# Tuning a minibinder against an HxlR-family regulator

The target is an HxlR-family transcriptional regulator from Bacteroidota.

Target sequence: METSDKQEVNKEFTEECSKILGAVSDFLYVIGGKWKLMIIIAMARGNSRFTEIQKQVKGISARVLSSELKELEMNGFIVKKVSVGYPVIIEYELLPYSQTLEEVVNAMTKWGMQHREKIKRDMSSVSGSSKH

Starting binder: SLNLSPAEREAWNEMAADMIAPLFQEYWKNNPEALNPPPPEGGDGEEAALAAKDDEADAGPMPEEELKELLKELFDVLFDMQ

Structure prediction before any mutation:
């Protein structure tokens, strides 16, 4: 029987879905706290120092910001850079891995638009055209 | 990696926010600590009570309209990072 065609198509689809689902899971885990969303936005806009980020994220305490930055670093979305110099300068930088968040957003949006269009077509076919 | 006009990008972001906001709402419903993380050194007892009082005014779930606006802002900055 034909197992190779189904296996090949299923393997490609399964790997792509698994990659997307893993990224969605990481997205929700990493971004699921309300403070994390605001922190990433502040950093993407060029705020790299702790006090700059804190100022941009209304209502966050230094304790919560420190905890959230540590979690984002553990997940590989940011890096803490410590400059060895006369004043020690500590900066937080978004890593290129953060761009995977955009891929998740785009994939979810594309699928949802296709799904919404499918539902609209199915509903229109049943109720719209045949009723005249 | 799409070349979107500002209007197309705004429409894309709005659609994305509409789809993703319910995922955050469901996540918060099932993971309340995501809204009010425990203090880094305190235990679960007295420190949790103090943290709840300290964050009580602003620690609740974000209203849906506010979350959608935040998500659209997030998507814009992520898009611009390319």

All structures and binding effects here are computed, not measured, and may be mistaken.

## Round 1: S1H/F79Y

The binder's Ser1 has no stable target contact, and its Phe79, in helix 3, only grazes target Glu102. The pair gives a predicted gain and becomes the running best. His1 and Tyr79 behave like their predecessors, while binder Ile20 picks up target Phe27. Contacts at the mutated sites do not explain the gain.

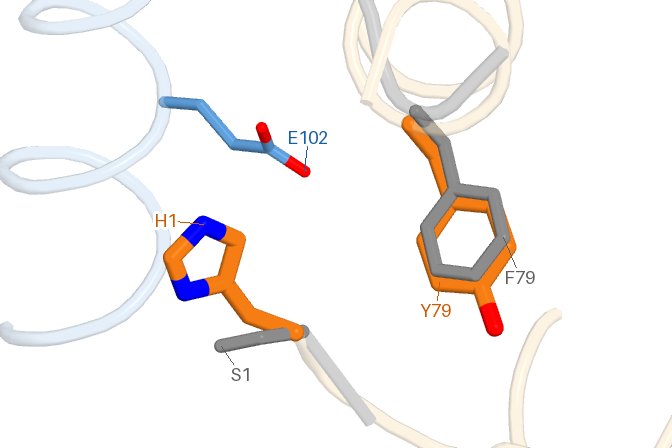
F79Y and S1H with target Glu102, showing old side chains in gray, new ones in orange and target residues in blue. In every panel, a dashed line is a polar contact in that particular model; only those that persist from model to model count as bonds in the text.

## Round 2: L23V/E73I

Binder Leu23 rests against target Met108, while binder Glu73 touches target Ile41 and forms a salt bridge with Arg45. The variant ranks lower. Val23 merely brushes target Leu28, and Ile73 retains only Ile41. Shortening a hydrophobic side chain and removing a charge pair could each contribute.

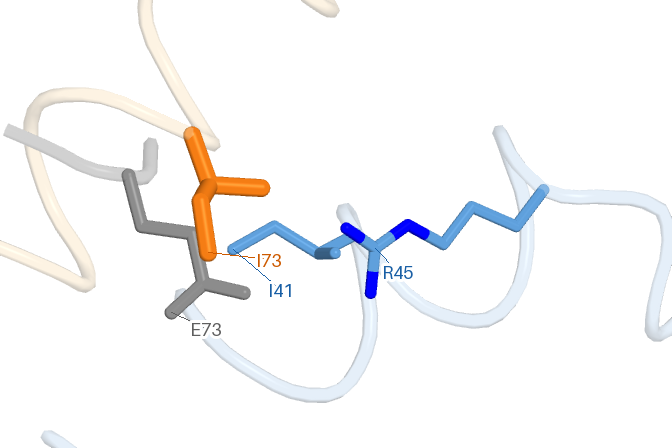
E73I beside target Ile41 and Arg45.

## Round 3: I20T/Q82N

Ile20, in binder helix 1, sits against target Phe27, Val105 and Met108; the binder's terminal Gln82 hydrogen-bonds to target Glu102. The predicted loss is large, and the variant cannot be placed reliably. Polar threonine may suit the greasy patch poorly, and the shorter asparagine may fail to reach Glu102.

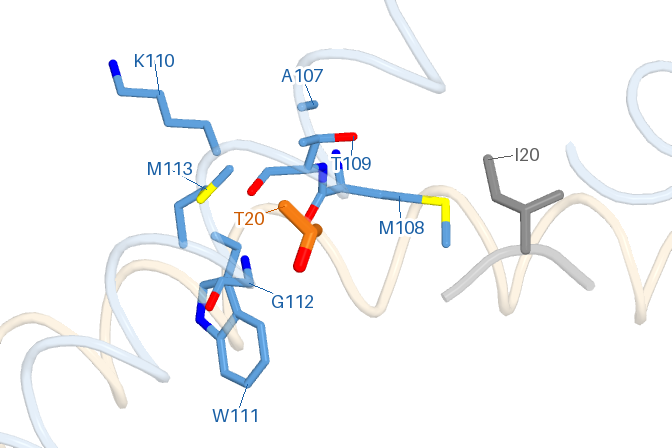
I20T, with the variant laid onto the earlier design's pose, near target residues Ala107 through Met113.

## Round 4: L70A/M81I

In binder helix 3, Leu70 covers target Leu37, Met38 and Ile41, and Met81 meets target Leu94. This combination is computed to be unfavorable. Ala70 hardly reaches its neighbors, and Ile81 contacts target Gln99 instead. Lost hydrophobic packing at position 70 is a plausible cause, though it is not tested alone.

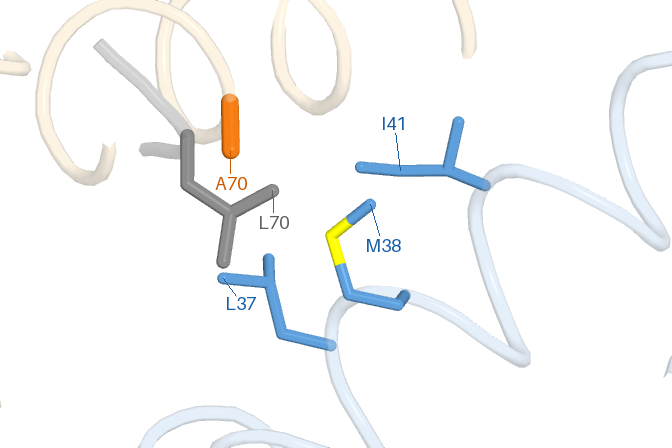
L70A facing target Leu37, Met38 and Ile41.

## Round 5: F24W/Y27V

Binder Phe24 nestles among target Leu28, Ile31, Gly32 and Leu37, and binder Tyr27 lies over Leu28 and Gly32. The variant ranks far lower, with no dependable binding pose. Tryptophan may be too bulky here, while valine gives up a ring that can cover the backbone a glycine leaves exposed.

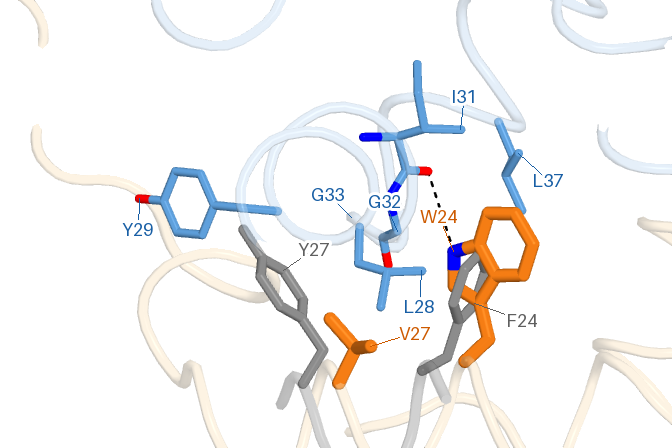
F24W and Y27V with target Leu28, Tyr29, Ile31, Gly32, Gly33 and Leu37.

## Round 6: L74F

Leu74, in binder helix 3, touches target Ile40 and Ile41. The mutant is a better predicted binder and becomes the running best. Phe74 keeps those contacts and extends to target Ile31 and Leu37, suggesting that its ring fills hydrophobic space leucine left open. Elsewhere some packing is lost, including that of binder Leu70 on Ile41, but binder Ala34 gains a backbone hydrogen bond with target Lys34.

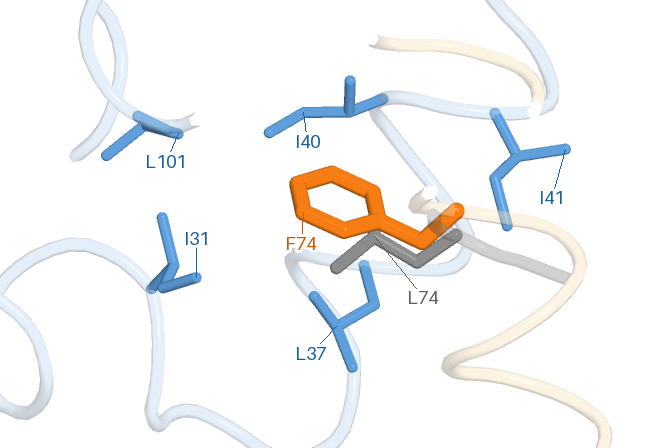
L74F among target Ile31, Leu37, Ile40, Ile41 and Leu101.

## Round 7: E47D

Glu47, in binder helix 2, touches target Phe50, forms a salt bridge with Lys80 and hydrogen-bonds to Tyr92. Predicted binding is essentially unchanged, so the running best stands. The shorter Asp47 loses only the salt bridge, which suggests that this bridge adds little.

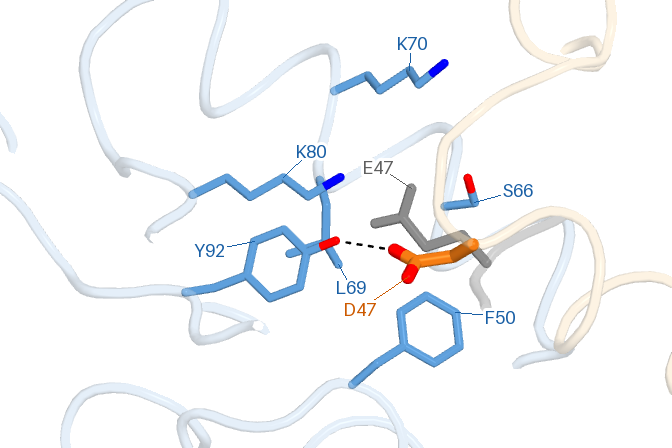
E47D with nearby target residues, including Phe50, Lys80 and Tyr92.

## Round 8: D18P/L50M

Binder Asp18 skims target Arg116, and binder Leu50 leans on target Phe50. The result is a predicted loss. Met50 keeps the Phe50 contact, while Pro18 has no lasting partner. Since so little contact changes, the likelier cause is proline disrupting the backbone hydrogen bonds of helix 1.

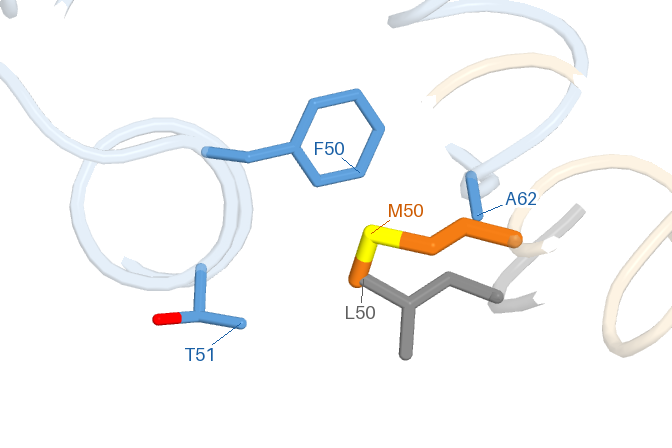
L50M near target Phe50, Thr51 and Ala62.

## Round 9: A57G/V77Y

Ala57, in a binder loop, contacts target Ser61 and Val64; Val77, in helix 3, contacts target Ile41 and Ala44. The variant is a poorer predicted binder. Gly57 makes only glancing contacts. Tyr77 trades Ile41 for target Ile40 and Leu94 and hydrogen-bonds to Ser98, but binder Glu73 stops packing against target Arg45. A looser loop or crowding by tyrosine may outweigh the additions.

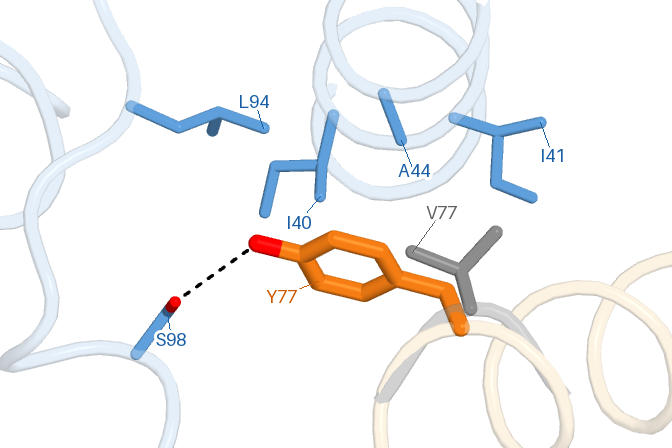
V77Y among target Ile40, Ile41, Ala44, Leu94 and Ser98.

## Round 10: E47M/G60W

Binder Glu47 engages target Phe50, Lys80 and Tyr92, while the backbone of binder Gly60 hydrogen-bonds to target Lys34. These mutations are computed to be unfavorable. Met47 disengages, and Trp60 lies against Lys34 without the hydrogen bond. Binder Ala34 and Asp58 also lose their bonds to that lysine, so the bulky ring may be disturbing a polar network.

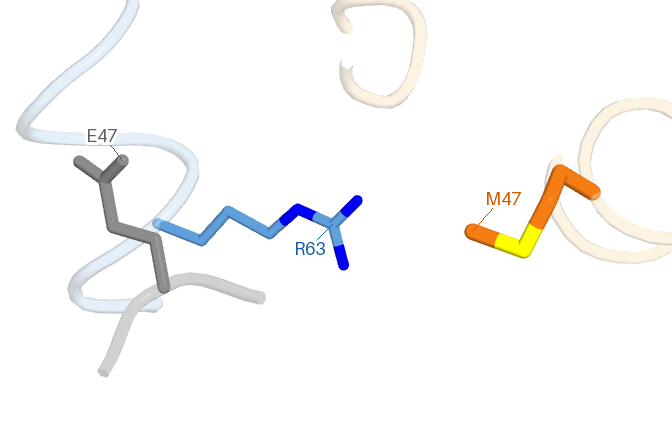
E47M and target Arg63, with the old binder laid onto the new pose.

## Round 11: G42D

Gly42, in a binder loop, lightly touches target Lys70. The mutant ranks about level and is not kept. Asp42 has the same marginal contact, so an opposite charge nearby seems insufficient to secure a salt bridge.

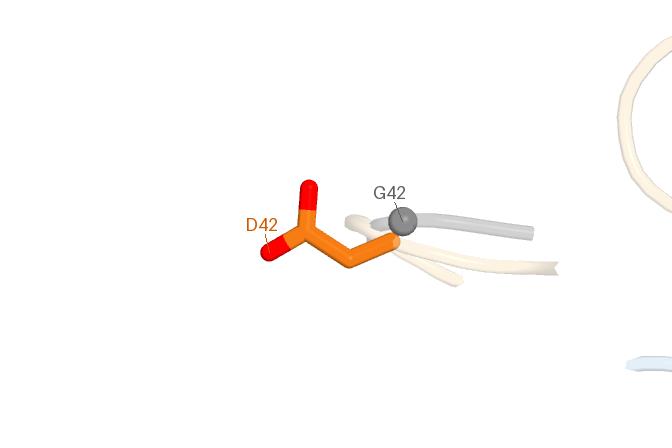
G42D, with no target residue close enough to draw.

## Round 12: D18E

Binder Asp18 sits just within reach of target Arg116. The mutation is computed to be neutral, leaving the running best in place. The longer Glu18 does form a salt bridge with Arg116, but competition from water may cancel its benefit.

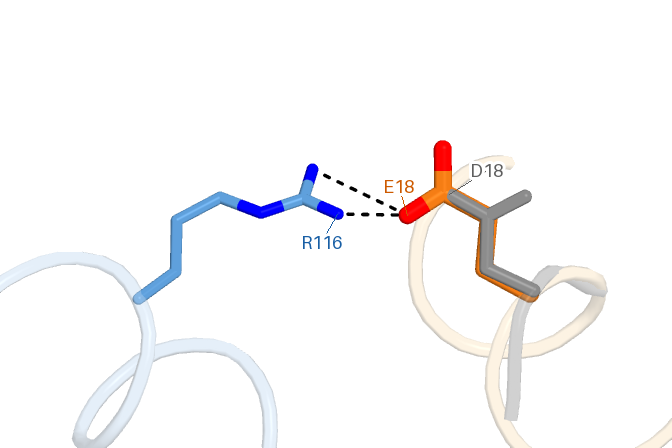
D18E beside target Arg116.

## Round 13: D54N/D58Y

Binder Asp54 touches target Ser61 and hydrogen-bonds to the backbone of Ala62. In the same binder loop, Asp58 bonds through its backbone to target Lys34 and Gly59. Replacing both brings a predicted loss. Asn54 only grazes Ser61, Tyr58 has no stable contact, and binder Ala34 loses its bond to Lys34. The aspartates may help hold the loop in shape against the target.

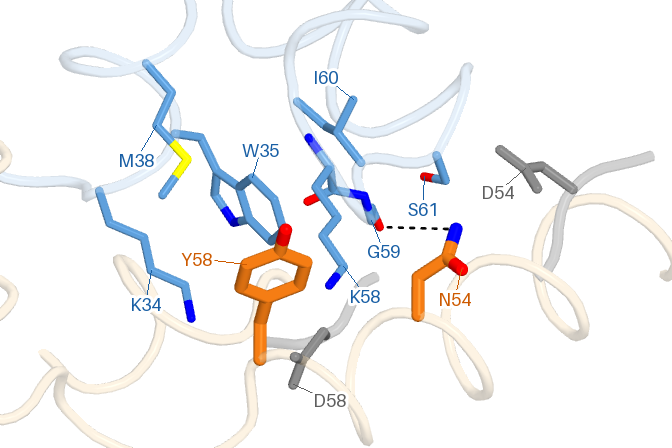
D58Y and D54N with target Lys34, Trp35, Met38 and Lys58 through Ser61.

## Round 14: L35P

Leu35, in a binder loop, lies against target Lys34 and makes a backbone hydrogen bond to target Trp35. The mutant ranks lower. Pro35 keeps neither interaction, and neighboring Ala34 loses its bond to Lys34. Proline lacks an amide hydrogen and restricts the backbone, either of which could upset this pairing.

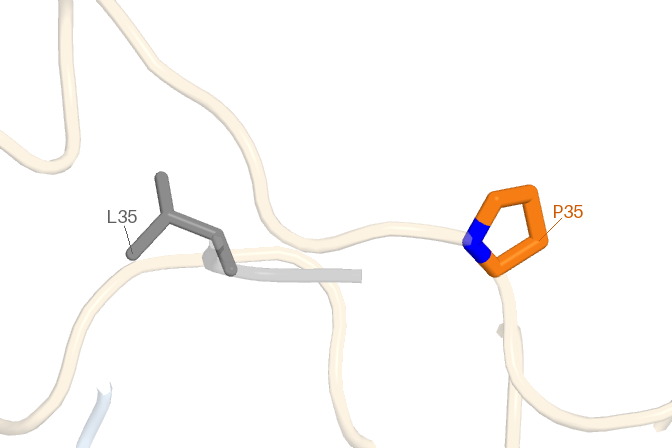
L35P, with the old binder laid onto the new pose and no target residue near enough to draw.

## Round 15: G60R/L70V

Binder Gly60 bonds through its backbone to target Lys34, and binder Leu70 now touches target Leu37 and Met38. The pair is computed to be favorable and becomes the running best. Arg60 preserves the backbone bond, unlike tryptophan earlier. Val70 keeps Leu37, while binder Met62 takes up Met38. Valine may supply bulk that alanine lacked, especially with Phe74 now nearby, but the contacts neither clearly explain the gain nor single out one mutation.

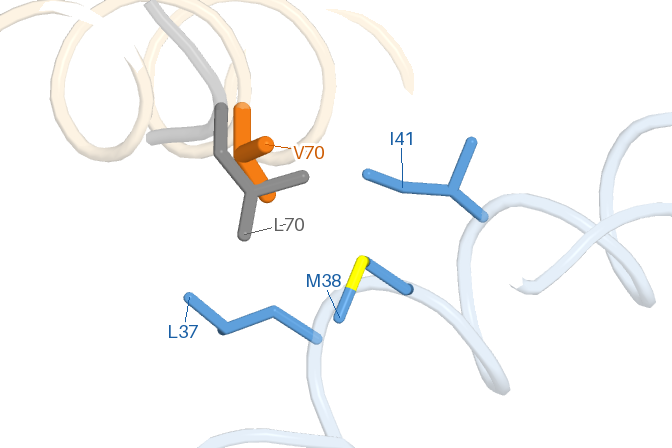
L70V facing target Leu37, Met38 and Ile41.

## Round 16: E47N/D58P

Binder Glu47 now only brushes target Ser66, whereas binder Asp58 retains its backbone bonds to target Lys34 and Gly59. The variant is a far poorer predicted binder. Neither new residue holds a contact, and binder Ala57 comes away from target Trp35, Ile60 and Val64. Distortion of the loop by proline is the likelier cause, although the mutations are not separated.

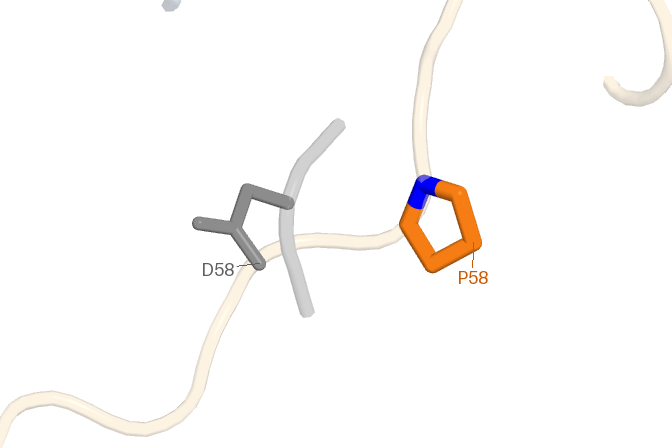
D58P, with the old binder laid onto the new pose and no target residue within drawing range.

## The resulting design: S1H/G60R/L70V/L74F/F79Y

The overall best carries the mutations of rounds 1, 6 and 15. It is a far better predicted binder than the start, with a confidently modelled interface.

Final sequence: HLNLSPAEREAWNEMAADMIAPLFQEYWKNNPEALNPPPPEGGDGEEAALAAKDDEADARPMPEEELKEVLKEFFDVLYDMQ

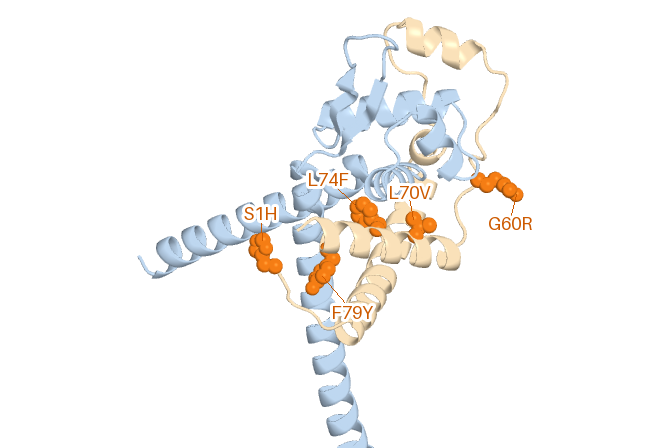
The final complex, with the target in pale blue, the binder in pale orange and side chains that differ from the start as orange spheres.

## What this target wants from a binder

The predictions favor closely fitted hydrophobic side chains on binder helices 1 and 3. Helix 1 places aliphatic Ile20 against target Val105 and Met108, and aromatic Phe24 and Tyr27 around target Leu28 and Gly32. Its Trp12, Met15 and Met19 extend the interface but are untested. In helix 3, phenylalanine at 74, against target Leu37, Ile40 and Ile41, is the only gain traceable to a single mutation. Medium aliphatic residues appear to suit binder positions 70 and 77, and glutamate suits 73, opposite target Arg45.

In the binder's loops, the predictions favor preserving the backbone hydrogen bonds from positions 34, 35, 58 and 60 to target Lys34, Trp35 and Gly59. Variants with proline at binder position 18, 35 or 58, bulkier aromatics at 24, 58, 60 or 77, threonine at 20 or alanine at 70 all rank lower, though most carry a second mutation. Gaining or losing a salt bridge at binder position 18 or 47 makes little predicted difference.